Our target was a DUF4258 domain-containing protein from Microbacterium enclense.

Here is its sequence: MARLTGHVLTRAAQRGVSEALIKQVVQNGVRTAGNKGTSVFTQGSGRNKIRVGVDNRTGDIITVTKG

And here is the minibinder we started from: MSVKRFVINYILRKARGMRLSKKEAKRIVREGVLEYKRQTGMSSEKAQEIIDDFEDPVVMFFIENGEEESAEKAVRFFEDVYGD

In silico complex, binder last:
């Protein structure tokens, strides 16, 4: 899981989404329930919309999208 | 045409009327990127980068929408994520 989180952070950074921004979205974004024990935190709109998918059991970041 | 638009169109063509699992969606994305590579001469390294980049939208789609969703719904999601 740490390896997958590392890959996720690397790809997010390539899209202009820093680890700091990910943490801000998790702290301040709108939370919705995802499937299979996950949550999605969303902040922003349009092309600046950031989604962060989190595993509720572990707290791991599963995936990040922008746009 | 961008590689991302090409792959989105490829998904629709190959999976129209089907319901997709996460595994099948990943397979079709890889196929689409490799077809784009064949048509354009894109390097294998660049093609792999694009395949890897699609991982996040694919996983996010199934987190938000669940398994066995329509290809049409997946295409709309990818269009939101990549623009246009």
């Amino acid at each position: 899981m740490a390896r997958l989180t590392g890959h996720v952070l690397t790809r997010a950074a390539q899209r202009g989404v820093s680890e700091a921004l990910i943490k801000q979205v998790v702290q301040n974004g709108v939370r919705t329930a995802g499937n299979k024990g996950t949550s999605v935190f969303t902040q922003g709109s349009g092309r600046n919309k950031i989604r962060v998918g989190v595993d509720n059991r572990t707290g791991d970041i599963i995936t990040v999208t922008k746009g | 045409m961008s590689v991302k638009r090409f792959v989105i169109n490829y998904i629709l063509r190959k999976a129209r009327g089907m319901r997709l699992s996460k595994k099948e969606a990943k397979r079709i994305v890889r196929e689409g990127v490799l077809e784009y590579k064949r048509q354009t001469g894109m390097s294998s390294e660049k093609a792999q980068e694009i395949i890897d980049d699609f991982e996040d939208p694919v996983v996010m789609f199934f987190i938000e929408n669940g398994e066995e969703e329509s290809a049409e719904k997946a295409v709309r999601f990818f269009e939101d994520v990549y623009g246009d």

Every structure and every effect on binding here is a computed prediction, presumably a reasonable guess, but never measured.

The first trial was Q39R, and the predicted verdict was a greatly impaired binder. Q39, on the binder's second helix, had made no lasting contact with the target, yet with arginine there the binder could not be placed with confidence. Extra positive charge may have been unwelcome against an arginine-rich site, but the contacts did not explain the loss.

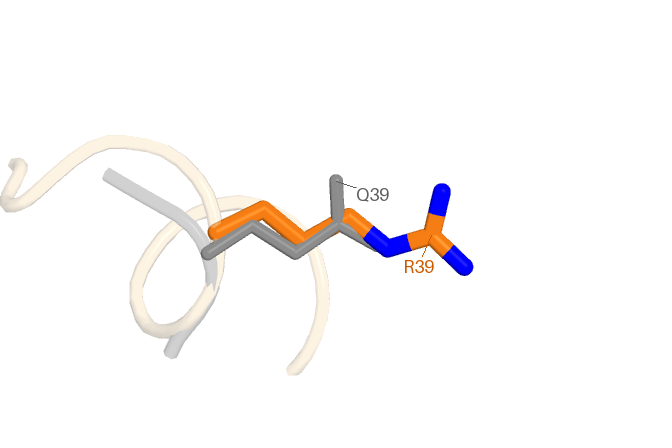
Q39R is shown with the old side chain in gray and the new one in orange; target residues are blue in these close-ups, though none is near enough to appear here. Only one of the repeated predictions is pictured each time, with dashes for its possible hydrogen bonds; the text goes by what most predictions agree on, which may be fewer bonds.

Set against the parent sequence, meaning the best design so far, E49Y was predicted to bind far more weakly. E49 sat on the binder's third helix without a steady partner on the target, and the tyrosine variant had no reliable binding position. As with Q39R, the binder had become more positive, which offered a tentative explanation at most.

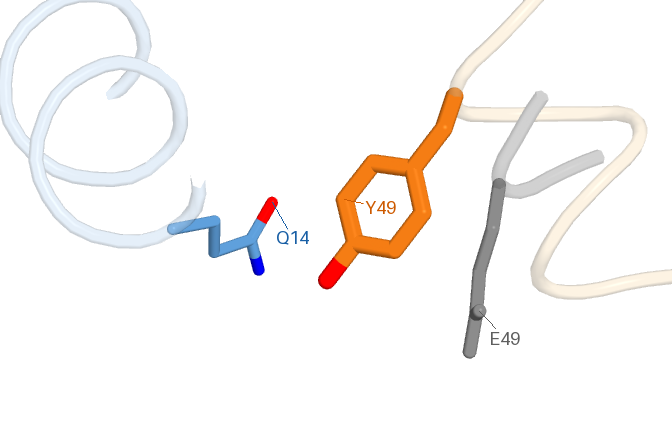
E49Y is shown beside the target's Q14.

Introducing M60P sharply decreased the predicted affinity. M60, on the binder's third helix, had rested against the target's strands at V40, R51, V52, T63 and T65. With proline, no convincing complex emerged. Methionine is long and flexible enough to spread over such a surface, whereas proline is short and lacks the backbone hydrogen that a helix uses for bonding. The edit probably cost both packing and helix shape.

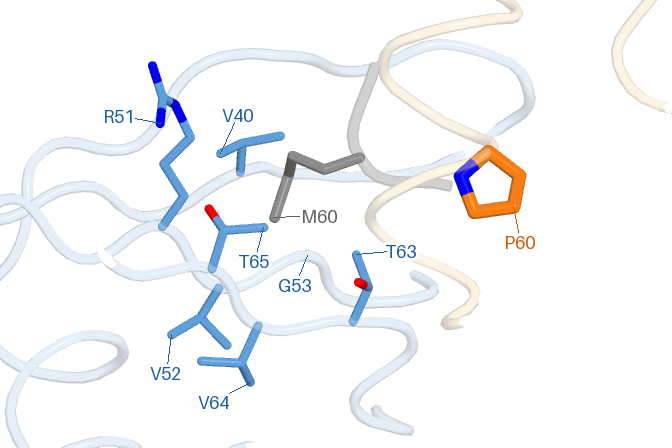
M60P is shown among target residues including V40, R51, V52, T63 and T65.

The computed effect of E64M on affinity was strongly detrimental. The binder's E64, a helical turn beyond M60, had formed a salt bridge with the target's R51, and the variant could not be docked reliably. Methionine offers similar reach but no charge, so the likely lesson was that this position needed an acid to face that arginine.

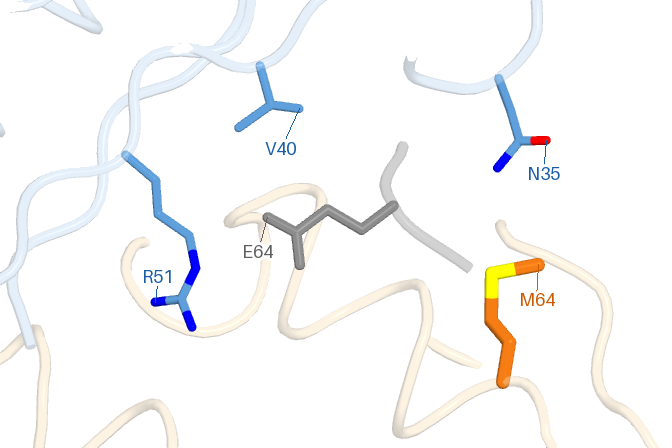
E64M is shown with the target's N35, V40 and R51.

The variant D56F+E64Q gave a large loss of predicted affinity. D56, also on the binder's third helix, had lain against the target's R11 and R15, forming salt bridges with both, and had hydrogen-bonded to the target's T63. Phenylalanine cannot supply that polar side chain, and glutamine at 64 removed the charge opposite the target's R51. The binding position became uncertain, and the damage could not be divided between the edits.

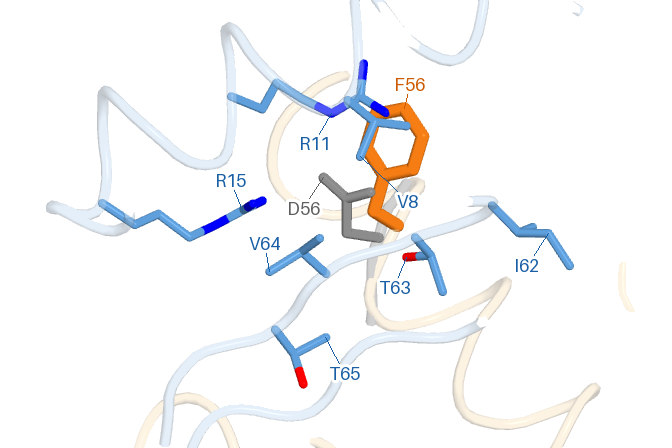
D56F is shown with nearby target residues, including R11, R15 and T63.

For E67M, the prediction was a greatly improved binder. E67 lay in the loop after the binder's third helix and had no persistent target contact, and the methionine only grazed the target's N35. So light a touch did not explain so large a gain, although a neutral, flexible side chain may have suited the loop better. This edit also removed an acid, so overall charge could not be the whole story. E67M was carried forward in the parent sequence.

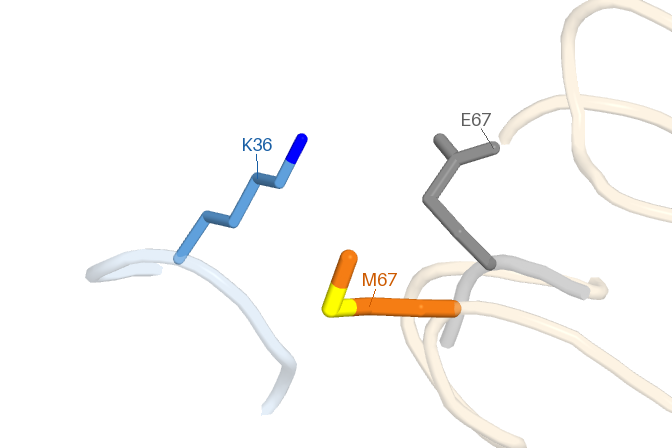
E67M is shown near the target's K36.

Compared with this new parent sequence, D56A was modelled as a far weaker binder. The binder's aspartate had still been bridging the target's R11 and R15 and hydrogen-bonding to its T63, and with alanine no dependable arrangement was found. This trial isolated position 56. Alanine is small and comfortable in helices, so the loss pointed to the missing carboxylate more than to any crowding.

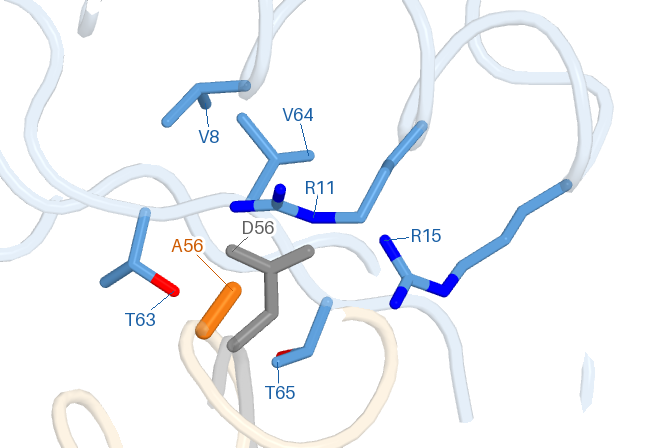
D56A is shown with the target's V8, R11, R15, T63, V64 and T65.

Putting G32A into the binder greatly lowered its expected affinity. Neither glycine nor alanine at this position on the second helix held a steady contact with the target. Even so, the binder shifted: its P57 no longer rested on the target's T65, and its F62 lost a backbone hydrogen bond to the target's N35. Perhaps the added methyl group nudged the binder's helices apart, passing a small internal change on to the interface.

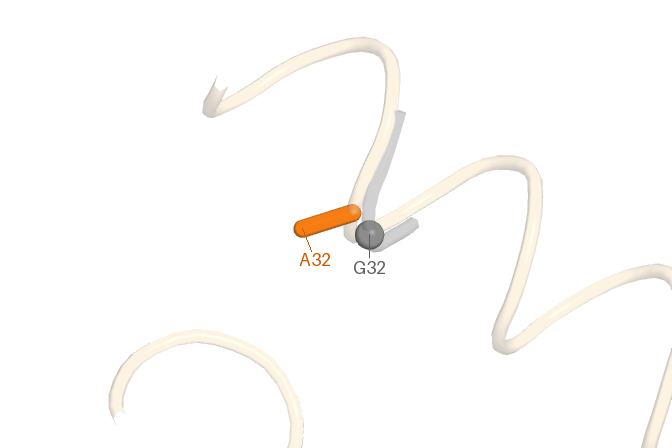
G32A is shown with no target residue close enough to be drawn.

The predicted effect of F62D+E64R on affinity was severely harmful. On the binder's third helix, F62 had made that backbone hydrogen bond to the target's N35, while E64 had paired with the target's R51. The variant had no well-defined place on the target. Arginine at 64 would set like charges face to face, and aspartate at 62 may have removed hydrophobic support within the binder. Either could have been responsible.

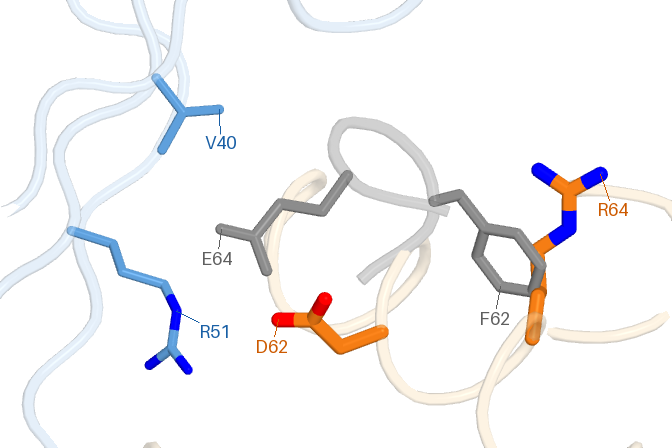
F62D+E64R is shown with the target's V40 and R51.

M67F+V81P led to a steep fall in predicted affinity. The binder's M67 had only brushed the target's N35, and V81, on the binder's fourth helix, had lightly touched the target's T65, K66 and G67. No trustworthy complex remained from which to read new contacts. Proline may have disrupted the end of the helix, or the rigid aromatic ring may have fitted the loop poorly, but the trial did not separate them.

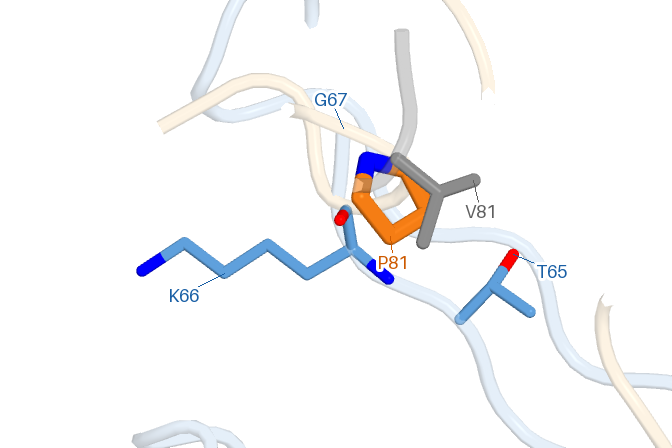
V81P is shown beside the target's T65, K66 and G67.

The computed verdict on D56T+P57R was a much poorer binder. The binder's D56 had paired with the target's R11 and R15, and its neighbor P57 had leaned on the target's T65. After the edits, the binder could not be positioned with confidence. Threonine can form hydrogen bonds but not salt bridges, and arginine would bring positive charge toward an already positive patch. The result agreed with D56A, though the share due to P57R remained unknown.

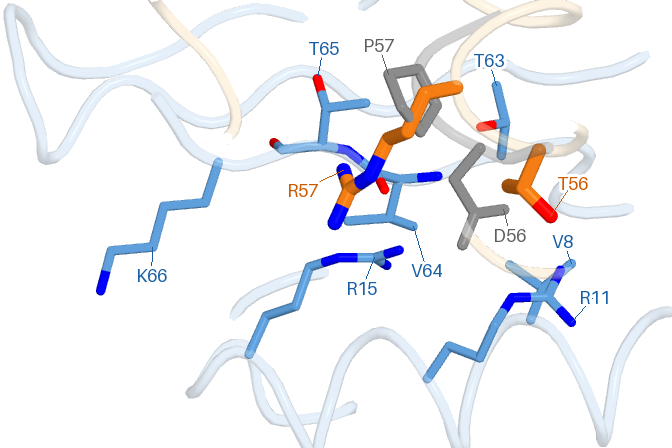
D56T+P57R is shown with target residues including R11, R15, T63 and T65.

Against the parent sequence, V59T+I63L was predicted to bind more strongly. Both positions lay on the binder's third helix. Threonine at 59 sat against the target's T63, as the similarly shaped valine had. Leucine at 63 kept isoleucine's backbone hydrogen bonding with the target's N35 and its packing against the target's I62, and it also reached the target's T38.

Leucine branches farther from the backbone, which may have fitted this surface better, while threonine's hydroxyl may have suited a partly polar neighborhood. Neither edit was tried alone, so the credit belonged to the pair, and both joined the parent sequence.

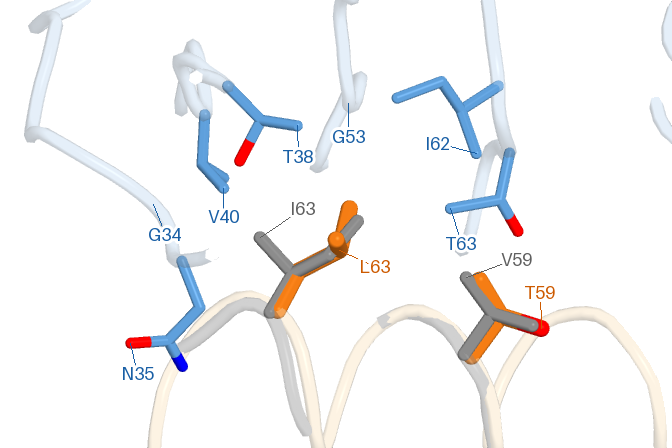
V59T+I63L is shown with target residues including N35, T38, I62 and T63.

Introducing V81I increased the binder's predicted affinity. Valine on the binder's fourth helix had only skimmed the target's R51, K66 and G67, whereas isoleucine settled against T65 and G67 at the end of the target chain. Isoleucine keeps valine's branching and adds a carbon, and that extra reach probably turned a glancing contact into useful packing. The parent sequence now carried V81I as well.

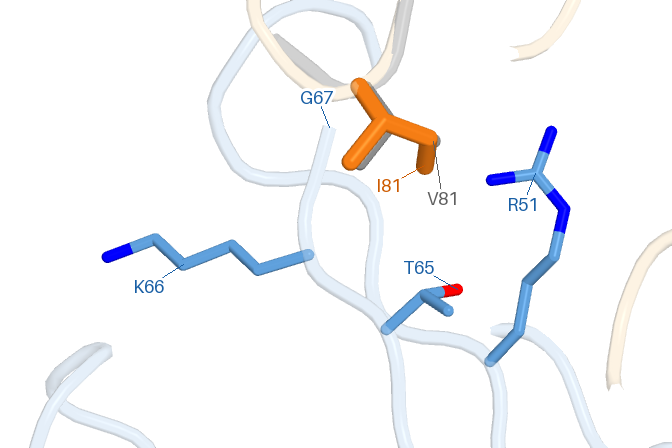
V81I is shown with the target's R51, T65, K66 and G67.

For L63N, the expected effect on affinity was highly unfavorable. The binder's L63 had nestled against the target's T38 and I62 while sharing a backbone hydrogen bond with its N35. The asparagine variant found no clear binding position. Asparagine could in principle make the same backbone bond, but its side chain is polar and costly to bury. Since isoleucine and leucine had both packed here, the position appeared to need a hydrophobic side chain.

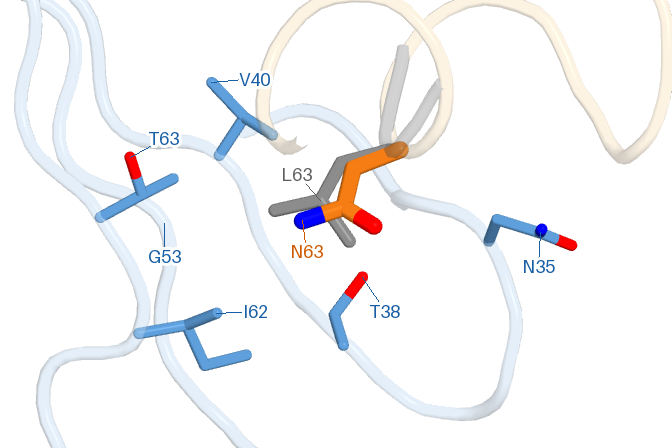
L63N is shown among target residues including N35, T38, V40 and I62.

The variant P57A+M67D brought a loss of predicted affinity. The binder's P57 had by now only grazed the target's R15 and T65, and alanine kept just the light touch on T65. In the binder's loop, aspartate replaced methionine's faint contact with a hydrogen bond to the target's N35 and a salt bridge to its K36.

Elsewhere, the binder's D56 gained packing against the target's R11 but lost a hydrogen bond to its T63, and the binder's D53 lost a backbone hydrogen bond to the target's R15. Those losses may have outweighed the gains in the loop, which is a reason to look at the whole interface after any edit. Neither edit was kept.

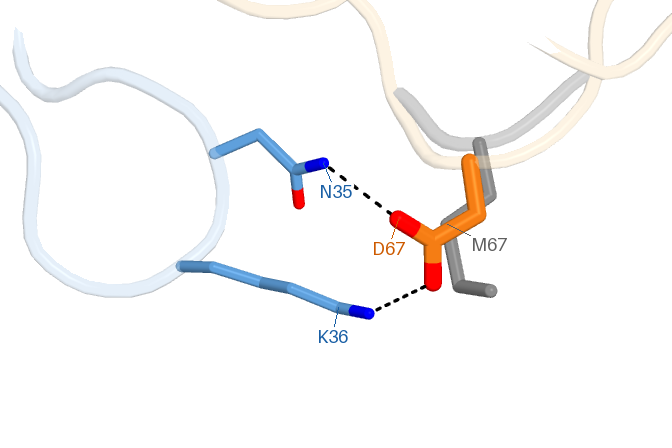
M67D is shown with the target's N35 and K36.

For M67D alone, the predicted verdict was a severely impaired binder. Methionine had lightly touched the target's N35, and this time the aspartate variant gave no reliable complex, so the polar contacts seen alongside P57A could not be confirmed. Both aspartate and the original glutamate had now fared far worse than methionine, suggesting that an acid was unwelcome at this loop position. The contacts did not explain why the loss was smaller with P57A present.

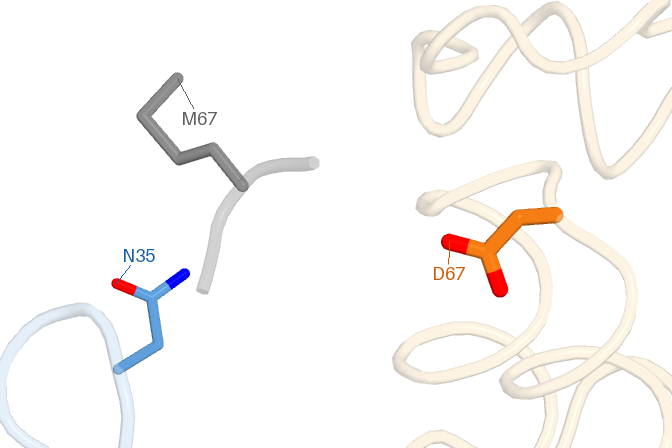
M67D is shown beside the target's N35.

Relative to the parent sequence, F62Y+M67Q was computed to bind far more weakly. The binder's F62 and M67 had each made only glancing contact with the target's N35, and the variant's placement was uncertain. Both edits added polarity, a hydroxyl on the ring and an amide in the loop. That may have disturbed the binder's local structure, but such faint contacts could neither explain the loss nor assign it to one edit.

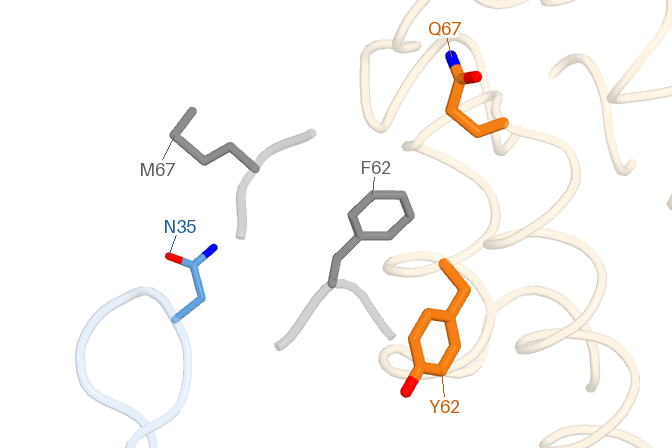
F62Y+M67Q is shown near the target's N35.

The best design overall therefore carried V59T+I63L+E67M+V81I. It had a confidently modelled interface and was predicted to bind far better than the starting design.

Here is its sequence: MSVKRFVINYILRKARGMRLSKKEAKRIVREGVLEYKRQTGMSSEKAQEIIDDFEDPVTMFFLENGMEESAEKAVRFFEDIYGD

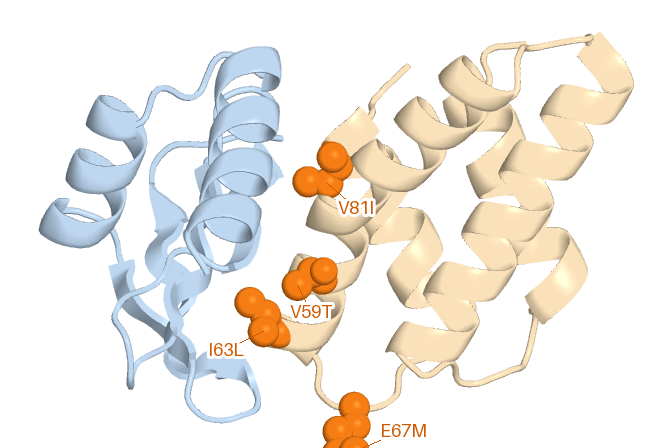
The whole final complex is shown with the target in pale blue, the binder in pale orange and the side chains that differ from the start as orange spheres.

So what did this target want from a binder? The predictions favored a third helix with acids on either side of a mostly hydrophobic middle. On one side, the binder's D53 paired with the target's R15, and the binder's D56 engaged the target's R11, R15 and T63. On the other, the binder's E64 met the target's R51. Between them, the favored side chains were a long, flexible methionine at 60 across the target's strands and a leucine at 63 against its T38 and I62, together with a small, branched threonine at 59. The backbone at binder position 63 held on to the target's N35.

Around that helix, the predictions favored hydrophobic support from the binder: F77 against the target's R51, isoleucine at 81 reaching the target's T65 and G67, and methionine at loop position 67. They argued against removing the acids at binder positions 56 and 64, and against proline at 60, a polar side chain like asparagine at 63 or an acid at 67. They also advised care away from the interface, since G32A, Q39R and E49Y each replaced a residue with no steady target contact, and each was predicted to weaken binding greatly.